# Design review: a nanobody against an Acinetobacter reductase

The starting design was a 125-residue nanobody (VHH) that lay across several strands and adjoining loops of its target, a sequence from Acinetobacter NADPH-dependent 7-cyano-7-deazaguanine reductase that may represent a single domain. All structures and binding outcomes here were predicted by computer rather than measured.

Target sequence: MNEEEQVLKFIDPNNIVVTLKTTNNFETAELTDQRGIVYYLKRVKTKNGIRLENGNTSIHFNSGSGILKIGQGRPIKVIEVKS

Starting design: EVQLVESGGGLVQPGGSLRLSCAASRFNFSNFDLYWVRQAPGKGLEWVSEINASGSTKKYPDSVKGRFTISRDNAKNTLYLQMNSLRPEDTAVYYCAAFRPTYDGGGDSSLTVYRGQGTLVTVSS

Predicted starting complex, target first:
């Protein structure tokens, strides 16, 4: 059975949006930044929530809040957008 | 049980001021970064302000910079948002939240988050 696509949106303190797309319940995901650059992430073990990473790019989220790091940039706080 | 309770919302005319409070209980308030977010009717969430655990770093998006001031009183376990020069576009439900960053030396990649139920601010003539 094809897994349904899940798309999560996150905003940072400057209200910049990134998206996280998965088709396999976050075993892997595509993170698209504000410039349209796509990072292909893989799930790793963590104590709580879901963490995905590839090299220096990562997102870790729990209960609608998270920490995002894009490449060599600093870690930044994000929250999931729900309408 | 952990609680964050917002208060101070209400109806105010454009150009007016309001002070929001967020009273916290039953967690180590001084160890948490704190923030305000808001949601206008029919819109998504928007970051309004952030203050780190010690209170030494405060951040604001351009839409509120110069008009809103975040502060915290760790002795009273209370977060504040002073809102001046209010505009109709500031109409929203305002939520406070507490956030313990994983880089704060917590050991593993854990992320603790608490959020209040919100207080309504209406800016209308």
């Amino acid at each position: 059975m094809n897994e349904e696509e899940q798309v999560l949106k996150f905003i940072d303190p400057n209200n910049i949006v990134v998206t996280l797309k998965t088709t396999n319940n976050f075993e892997t995901a595509e993170l698209t930044d504000q410039r349209g650059i796509v990072y292909y992430l893989k799930r790793v073990k963590t104590k709580n929530g879901i963490r995905l990473e590839n090299g220096n790019t990562s997102i870790h989220f729990n209960s609608g809040s998270g920490i995002l790091k894009i490449g060599q940039g600093r870690p930044i706080k994000v929250i999931e957008v729900k309408s | 049980e952990v609680q964050l309770v917002e208060s101070g919302g209400g109806l105010v005319q454009p150009g007016g001021s309001l002070r929001l409070s967020c009273a916290a209980s039953r967690f180590n308030f001084s160890n948490f970064d704190l923030y305000w977010v808001r949601q206008a009717p029919g819109k998504g969430l928007e970051w309004v302000s952030e203050i780190n655990a010690s209170g030494s770093t405060k951040k604001y998006p351009d839409s509120v910079k110069g008009r809103f001031t975040i502060s915290r009183d760790n002795a009273k376990n209370t977060l504040y948002l002073q809102m001046n020069s209010l505009r109709p576009e500031d109409t929203a439900v305002y939520y406070c939240a507490a956030f313990r960053p994983t880089y704060d030396g917590g050991g593993d990649s854990s992320l603790t988050v608490y959020r209040g139920q919100g207080t309504l601010v209406t800016v209308s003539s």

Numbering runs sequentially along each chain and follows no antibody scheme. The binder's framework residue W47 lay against target residues I11 to P13 and K77 to I79, while binder Y35, V37 and L45 gathered around target I79. Binder D33 in CDR1 and E50 in CDR2 formed salt bridges with target K77. In CDR3, F99 rested on target S65, I67 and K77, and the backbone of binder L111 hydrogen-bonded to target N48 and N62.

## S109T

With S109T, the binder was predicted to bind about equally well, so the starting design remained the running best. Serine and threonine at this CDR3 position both made a backbone hydrogen bond to target T46, suggesting that the extra methyl group added little.

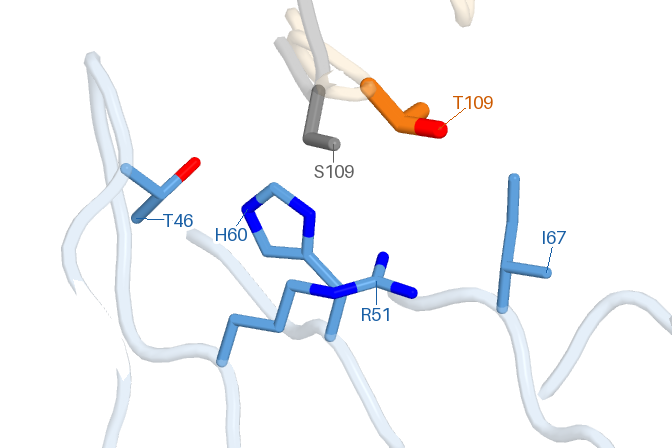
S109T is shown with the old side chain in gray, the new one in orange, and target T46, R51, H60 and I67 in blue. Throughout, dashed lines are the polar contacts of just the one model drawn; the discussion ignores those that don't recur across predictions.

## P101Y

For P101Y, predicted binding moved sharply upward, and the variant became the running best. Proline at this CDR3 position had made no consistent contact. Tyrosine hydrogen-bonded to target R51 and lay against target H60 and I67, so its ring and hydroxyl probably reached an unused patch. Binder Y103 also met target R51 and binder S110 bonded to target N48, although binder W47 lost its backbone bond to target N15.

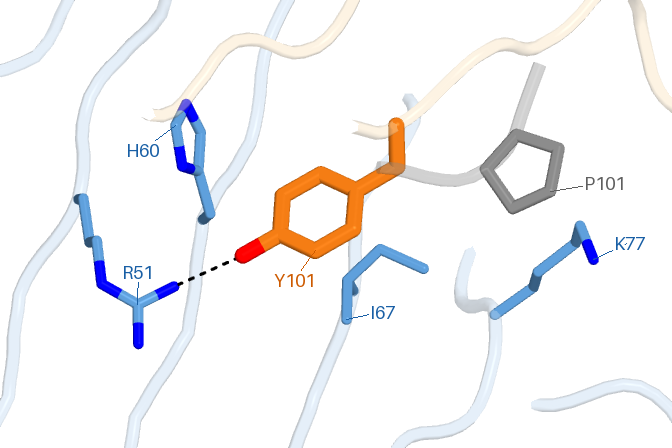
P101Y is shown with target R51, H60, I67 and K77.

## F99P and D108L

Together, F99P and D108L greatly weakened predicted binding and were dropped. In CDR3, F99 had covered target S65, G66, I67 and K77, whereas D108 had only grazed target K47. The variant could not be placed reliably. Losing the aromatic ring seemed the likelier cause, but the pair did not separate the two effects.

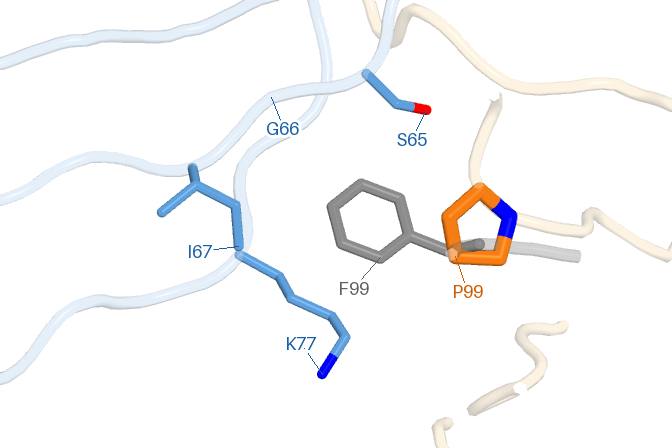
F99P is shown with target S65, G66, I67 and K77, with the variant overlaid on the earlier design's pose.

## E50L

Predicted affinity for the E50L variant stayed about the same, and the change was not kept. In the running best, this CDR2 glutamate only brushed target P13 and K77. Leucine settled against that lysine, suggesting that a charge at position 50 was dispensable in this design.

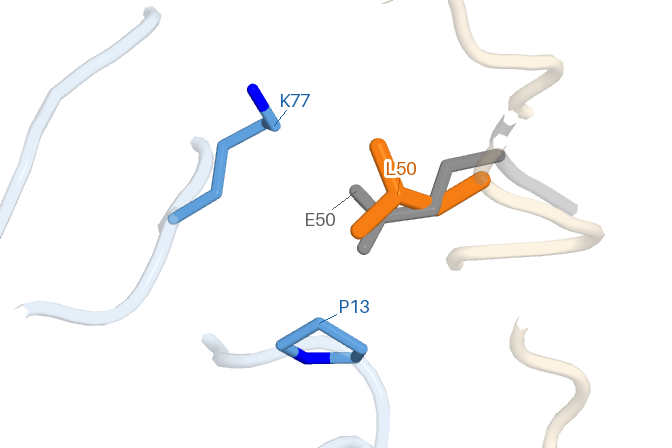
E50L is shown with target P13 and K77.

## Y101L and G107D

With Y101L and G107D in CDR3, the binder was expected to bind far worse, and neither was kept. Leucine still touched target I67 but lost tyrosine's contacts with target R51 and H60, and binder Y103 also left R51. Aspartate leaned on target K45, where glycine had skimmed K45 to K47. Either change could have caused the decline.

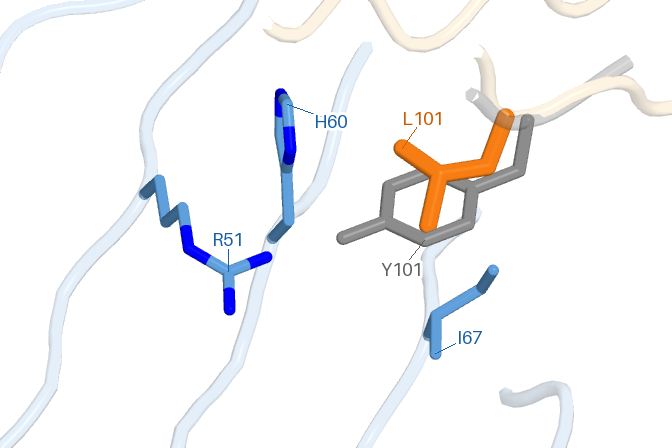
Y101L is shown with target R51, H60 and I67.

## D108G

For D108G, the direction of predicted binding was upward, making this the running best. Both residues made only glancing contact with target K47, while binder L45 regained contact with target I79. Glycine may have let CDR3 settle more comfortably, but the local contacts did not explain the gain.

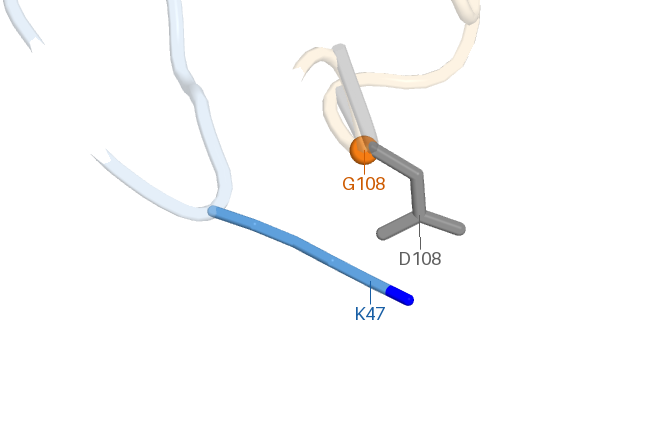
D108G is shown with target K47.

## F99P

F99P alone greatly weakened predicted binding and was rejected. No dependable binding arrangement emerged, showing that this change could do the damage without D108L. Proline probably could not replace the ring's coverage of target S65 to I67 and K77, and it may also have distorted the base of CDR3.

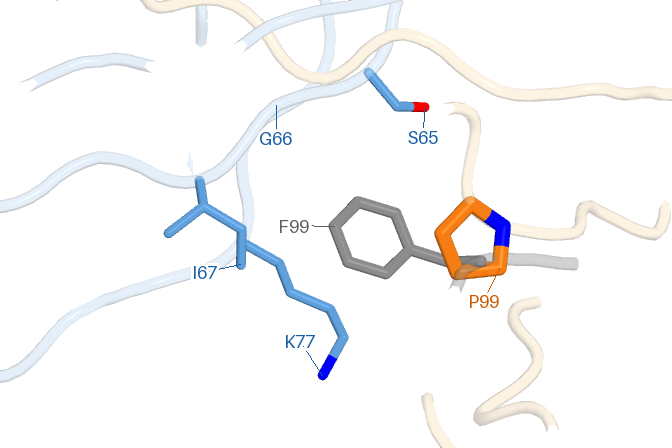
F99P is shown on the earlier design's pose, beside target S65, G66, I67 and K77.

## F99I and L111H

Predicted affinity for the variant carrying F99I and L111H fell steeply, and the running best stood. Binder L111 had nestled against target H60, F61, N62 and G66, next to the patch covered by binder F99. The variant's placement was uncertain. A smaller, branched residue at 99 or a polar ring at 111 could each have spoiled the fit.

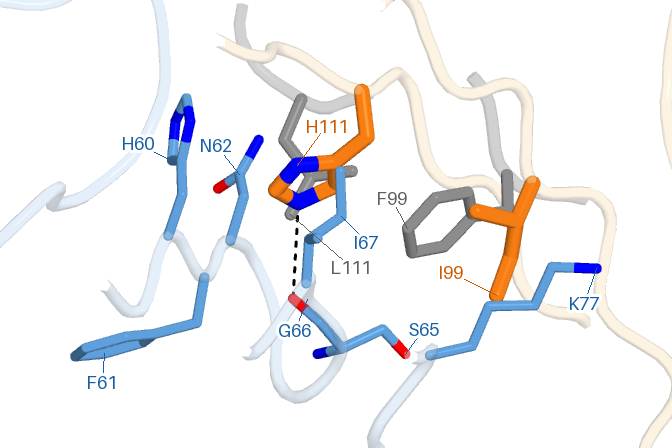
F99I and L111H are shown with target H60 to N62, S65 to I67, and K77.

## S109T and S110P

With S109T and S110P, the binder was predicted to bind far worse, and both were discarded. Binder S109 had shared a backbone hydrogen bond with target K47, while binder S110 had touched K47 and bonded to target N48. The variant found no trustworthy pose. Since S109T had been neutral in the starting design, suspicion fell on proline, which restricts the backbone and lacks an amide hydrogen.

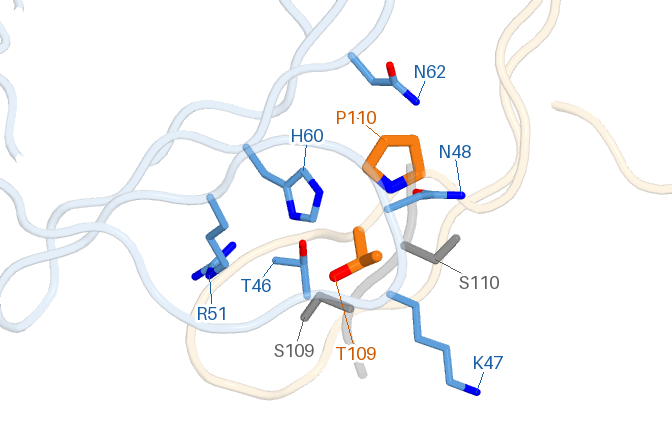
S109T and S110P are shown on the earlier design's pose, with target T46 to N48, R51, H60 and N62.

## L111A

For L111A, predicted binding moved sharply downward, and leucine was retained. The variant could not be positioned with confidence. Alanine can in principle make the same backbone bonds to target N48 and N62, so the loss pointed to leucine's bulk, which had filled the space against target H60 to N62 and G66.

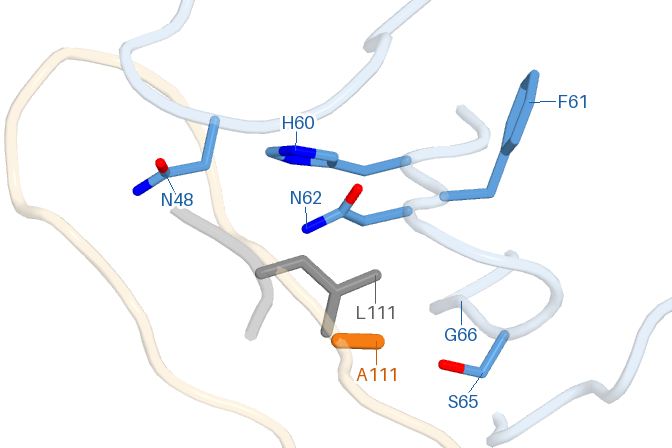
L111A is shown with target N48, H60 to N62, S65 and G66.

## S110T and V113H

S110T and V113H, both in CDR3, strengthened predicted binding and entered the running best. Threonine lost serine's hydrogen bond to target N48 and touched the target only lightly, while histidine sat against target S65 as valine had. Binder Y101 gained a hydrogen bond to target H60 and binder L111 reached target S65, but binder Y35 lost its bond to that serine. The benefit may have come from the loop resettling, and neither change could be credited alone.

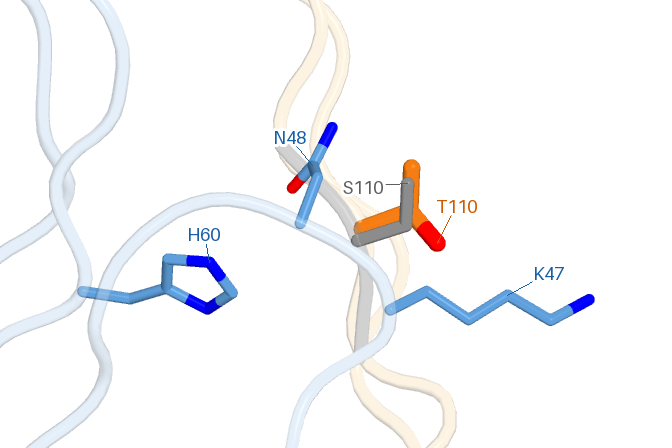
S110T is shown with target K47, N48 and H60.

## G107D and H113Y

Predicted affinity for the variant with G107D and H113Y dropped a long way, and it was set aside. Aspartate formed a salt bridge with target K45 but gave up glycine's backbone hydrogen bond with target K47. Tyrosine stayed against target S65, and binder Y101 lost its bond to target H60. The new charge pair apparently could not offset an altered loop, a larger ring at 113, or both.

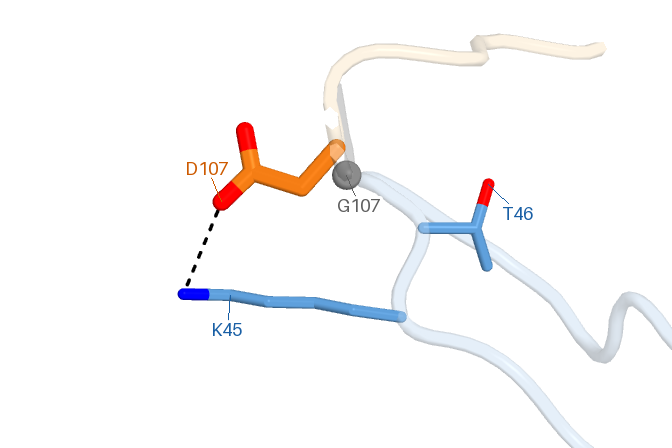
G107D is shown with target K45 and T46.

## G105P and H113D

With G105P and H113D, the binder was predicted to bind better, and both were carried forward. Aspartate kept the contact with target S65 and added a hydrogen bond, as suits a carboxylate beside a serine. CDR3 position 105 had no lasting target contact before or after, though proline may have stiffened the loop. Either could have helped, even as binder K59 came close to the similarly charged target R74.

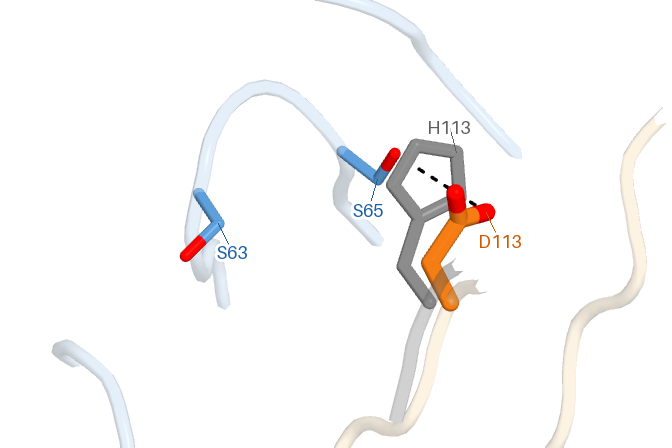
H113D is shown with target S63 and S65.

## G107Q

For G107Q, the direction of predicted binding was steeply downward, so glycine stayed. Glutamine merely brushed target K47, with which glycine had shared a backbone hydrogen bond. That bond may depend on a backbone shape that glycine adopts more easily than other residues.

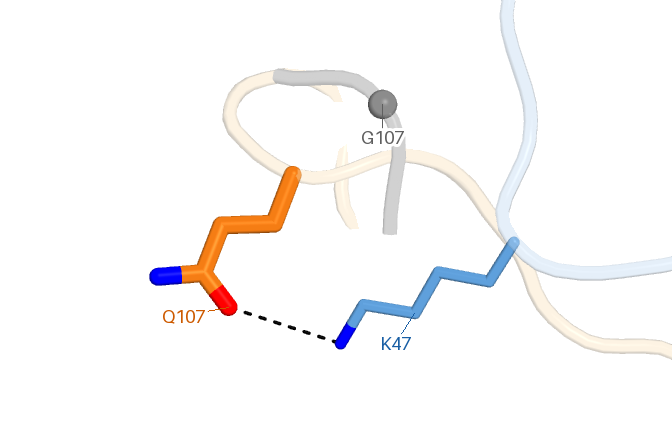
G107Q is shown with target K47, with the old binder overlaid on the new pose.

## G107S and L111V

G107S and L111V weakened predicted binding and were not kept. Serine also lost the backbone bond with target K47. Valine preserved the backbone bonds to target N48 and N62 but no longer reached target S65, and binder W47 lost its bonds to target I11 and D12. The result fitted a preference for glycine at 107, although the shorter side chain at 111 may have contributed.

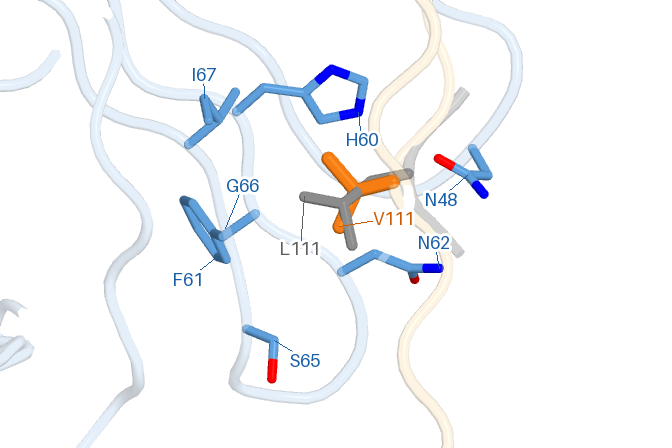
L111V is shown with target N48, H60 to N62, and S65 to I67.

## D33T

Predicted affinity for the D33T variant fell sharply, leaving the running best unchanged. The CDR1 aspartate had formed a salt bridge with target K77, whereas neutral threonine made no stable contact. Binder L45 and W47 also lost contact with target I79 and I11, respectively, suggesting that the charge pair helped seat the framework.

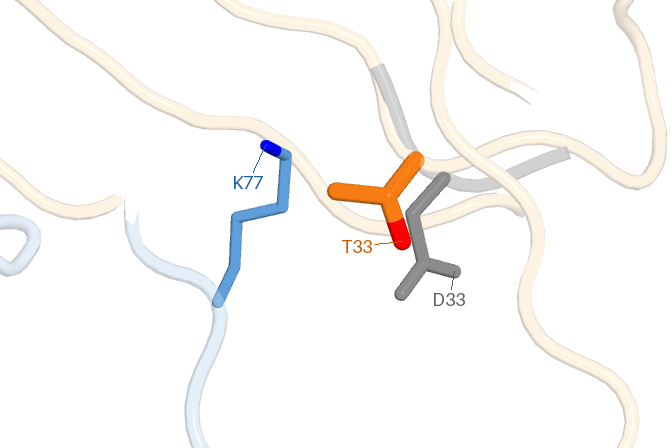
D33T is shown with target K77.

## The final design and what the target favors

The best design overall came from the G105P and H113D variant. Relative to the start it carried P101Y, G105P, D108G, S110T and V113D, and it was predicted to bind far better, with a confidently modelled interface.

Final design: EVQLVESGGGLVQPGGSLRLSCAASRFNFSNFDLYWVRQAPGKGLEWVSEINASGSTKKYPDSVKGRFTISRDNAKNTLYLQMNSLRPEDTAVYYCAAFRYTYDPGGGSTLTDYRGQGTLVTVSS

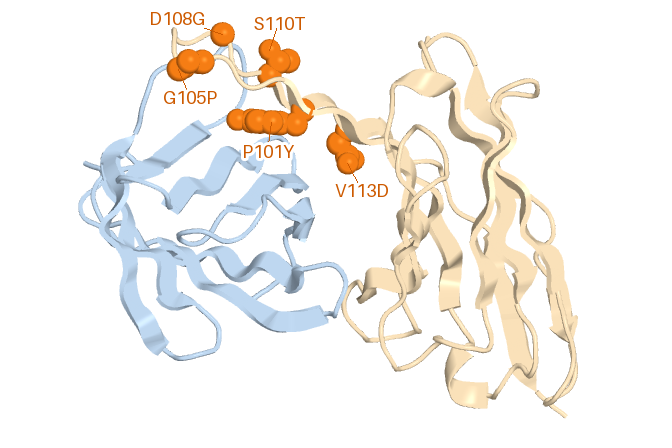
The final complex is shown with the target in pale blue, the binder in pale orange, and side chains that differ from the start as orange spheres.

The predictions favored large CDR3 side chains over the target's strands: phenylalanine at 99 against target G66, I67 and K77, tyrosine at 101 reaching target R51 and H60, and leucine at 111 against target H60, N62 and G66. They also favored aspartate at binder 33 to pair with target K77, and glycine at binder 107 beside the backbone of target K47. Binder W47 and its neighbors around target I79 made broad contact but were never varied.

Glycine was preferred to aspartate at binder 108, while proline at 105, threonine at 110 and aspartate at 113 were supported only as members of pairs. The predictions argued against proline at 99 and probably at 110, shrinking leucine 111, adding a side chain at 107, and removing the acid at 33.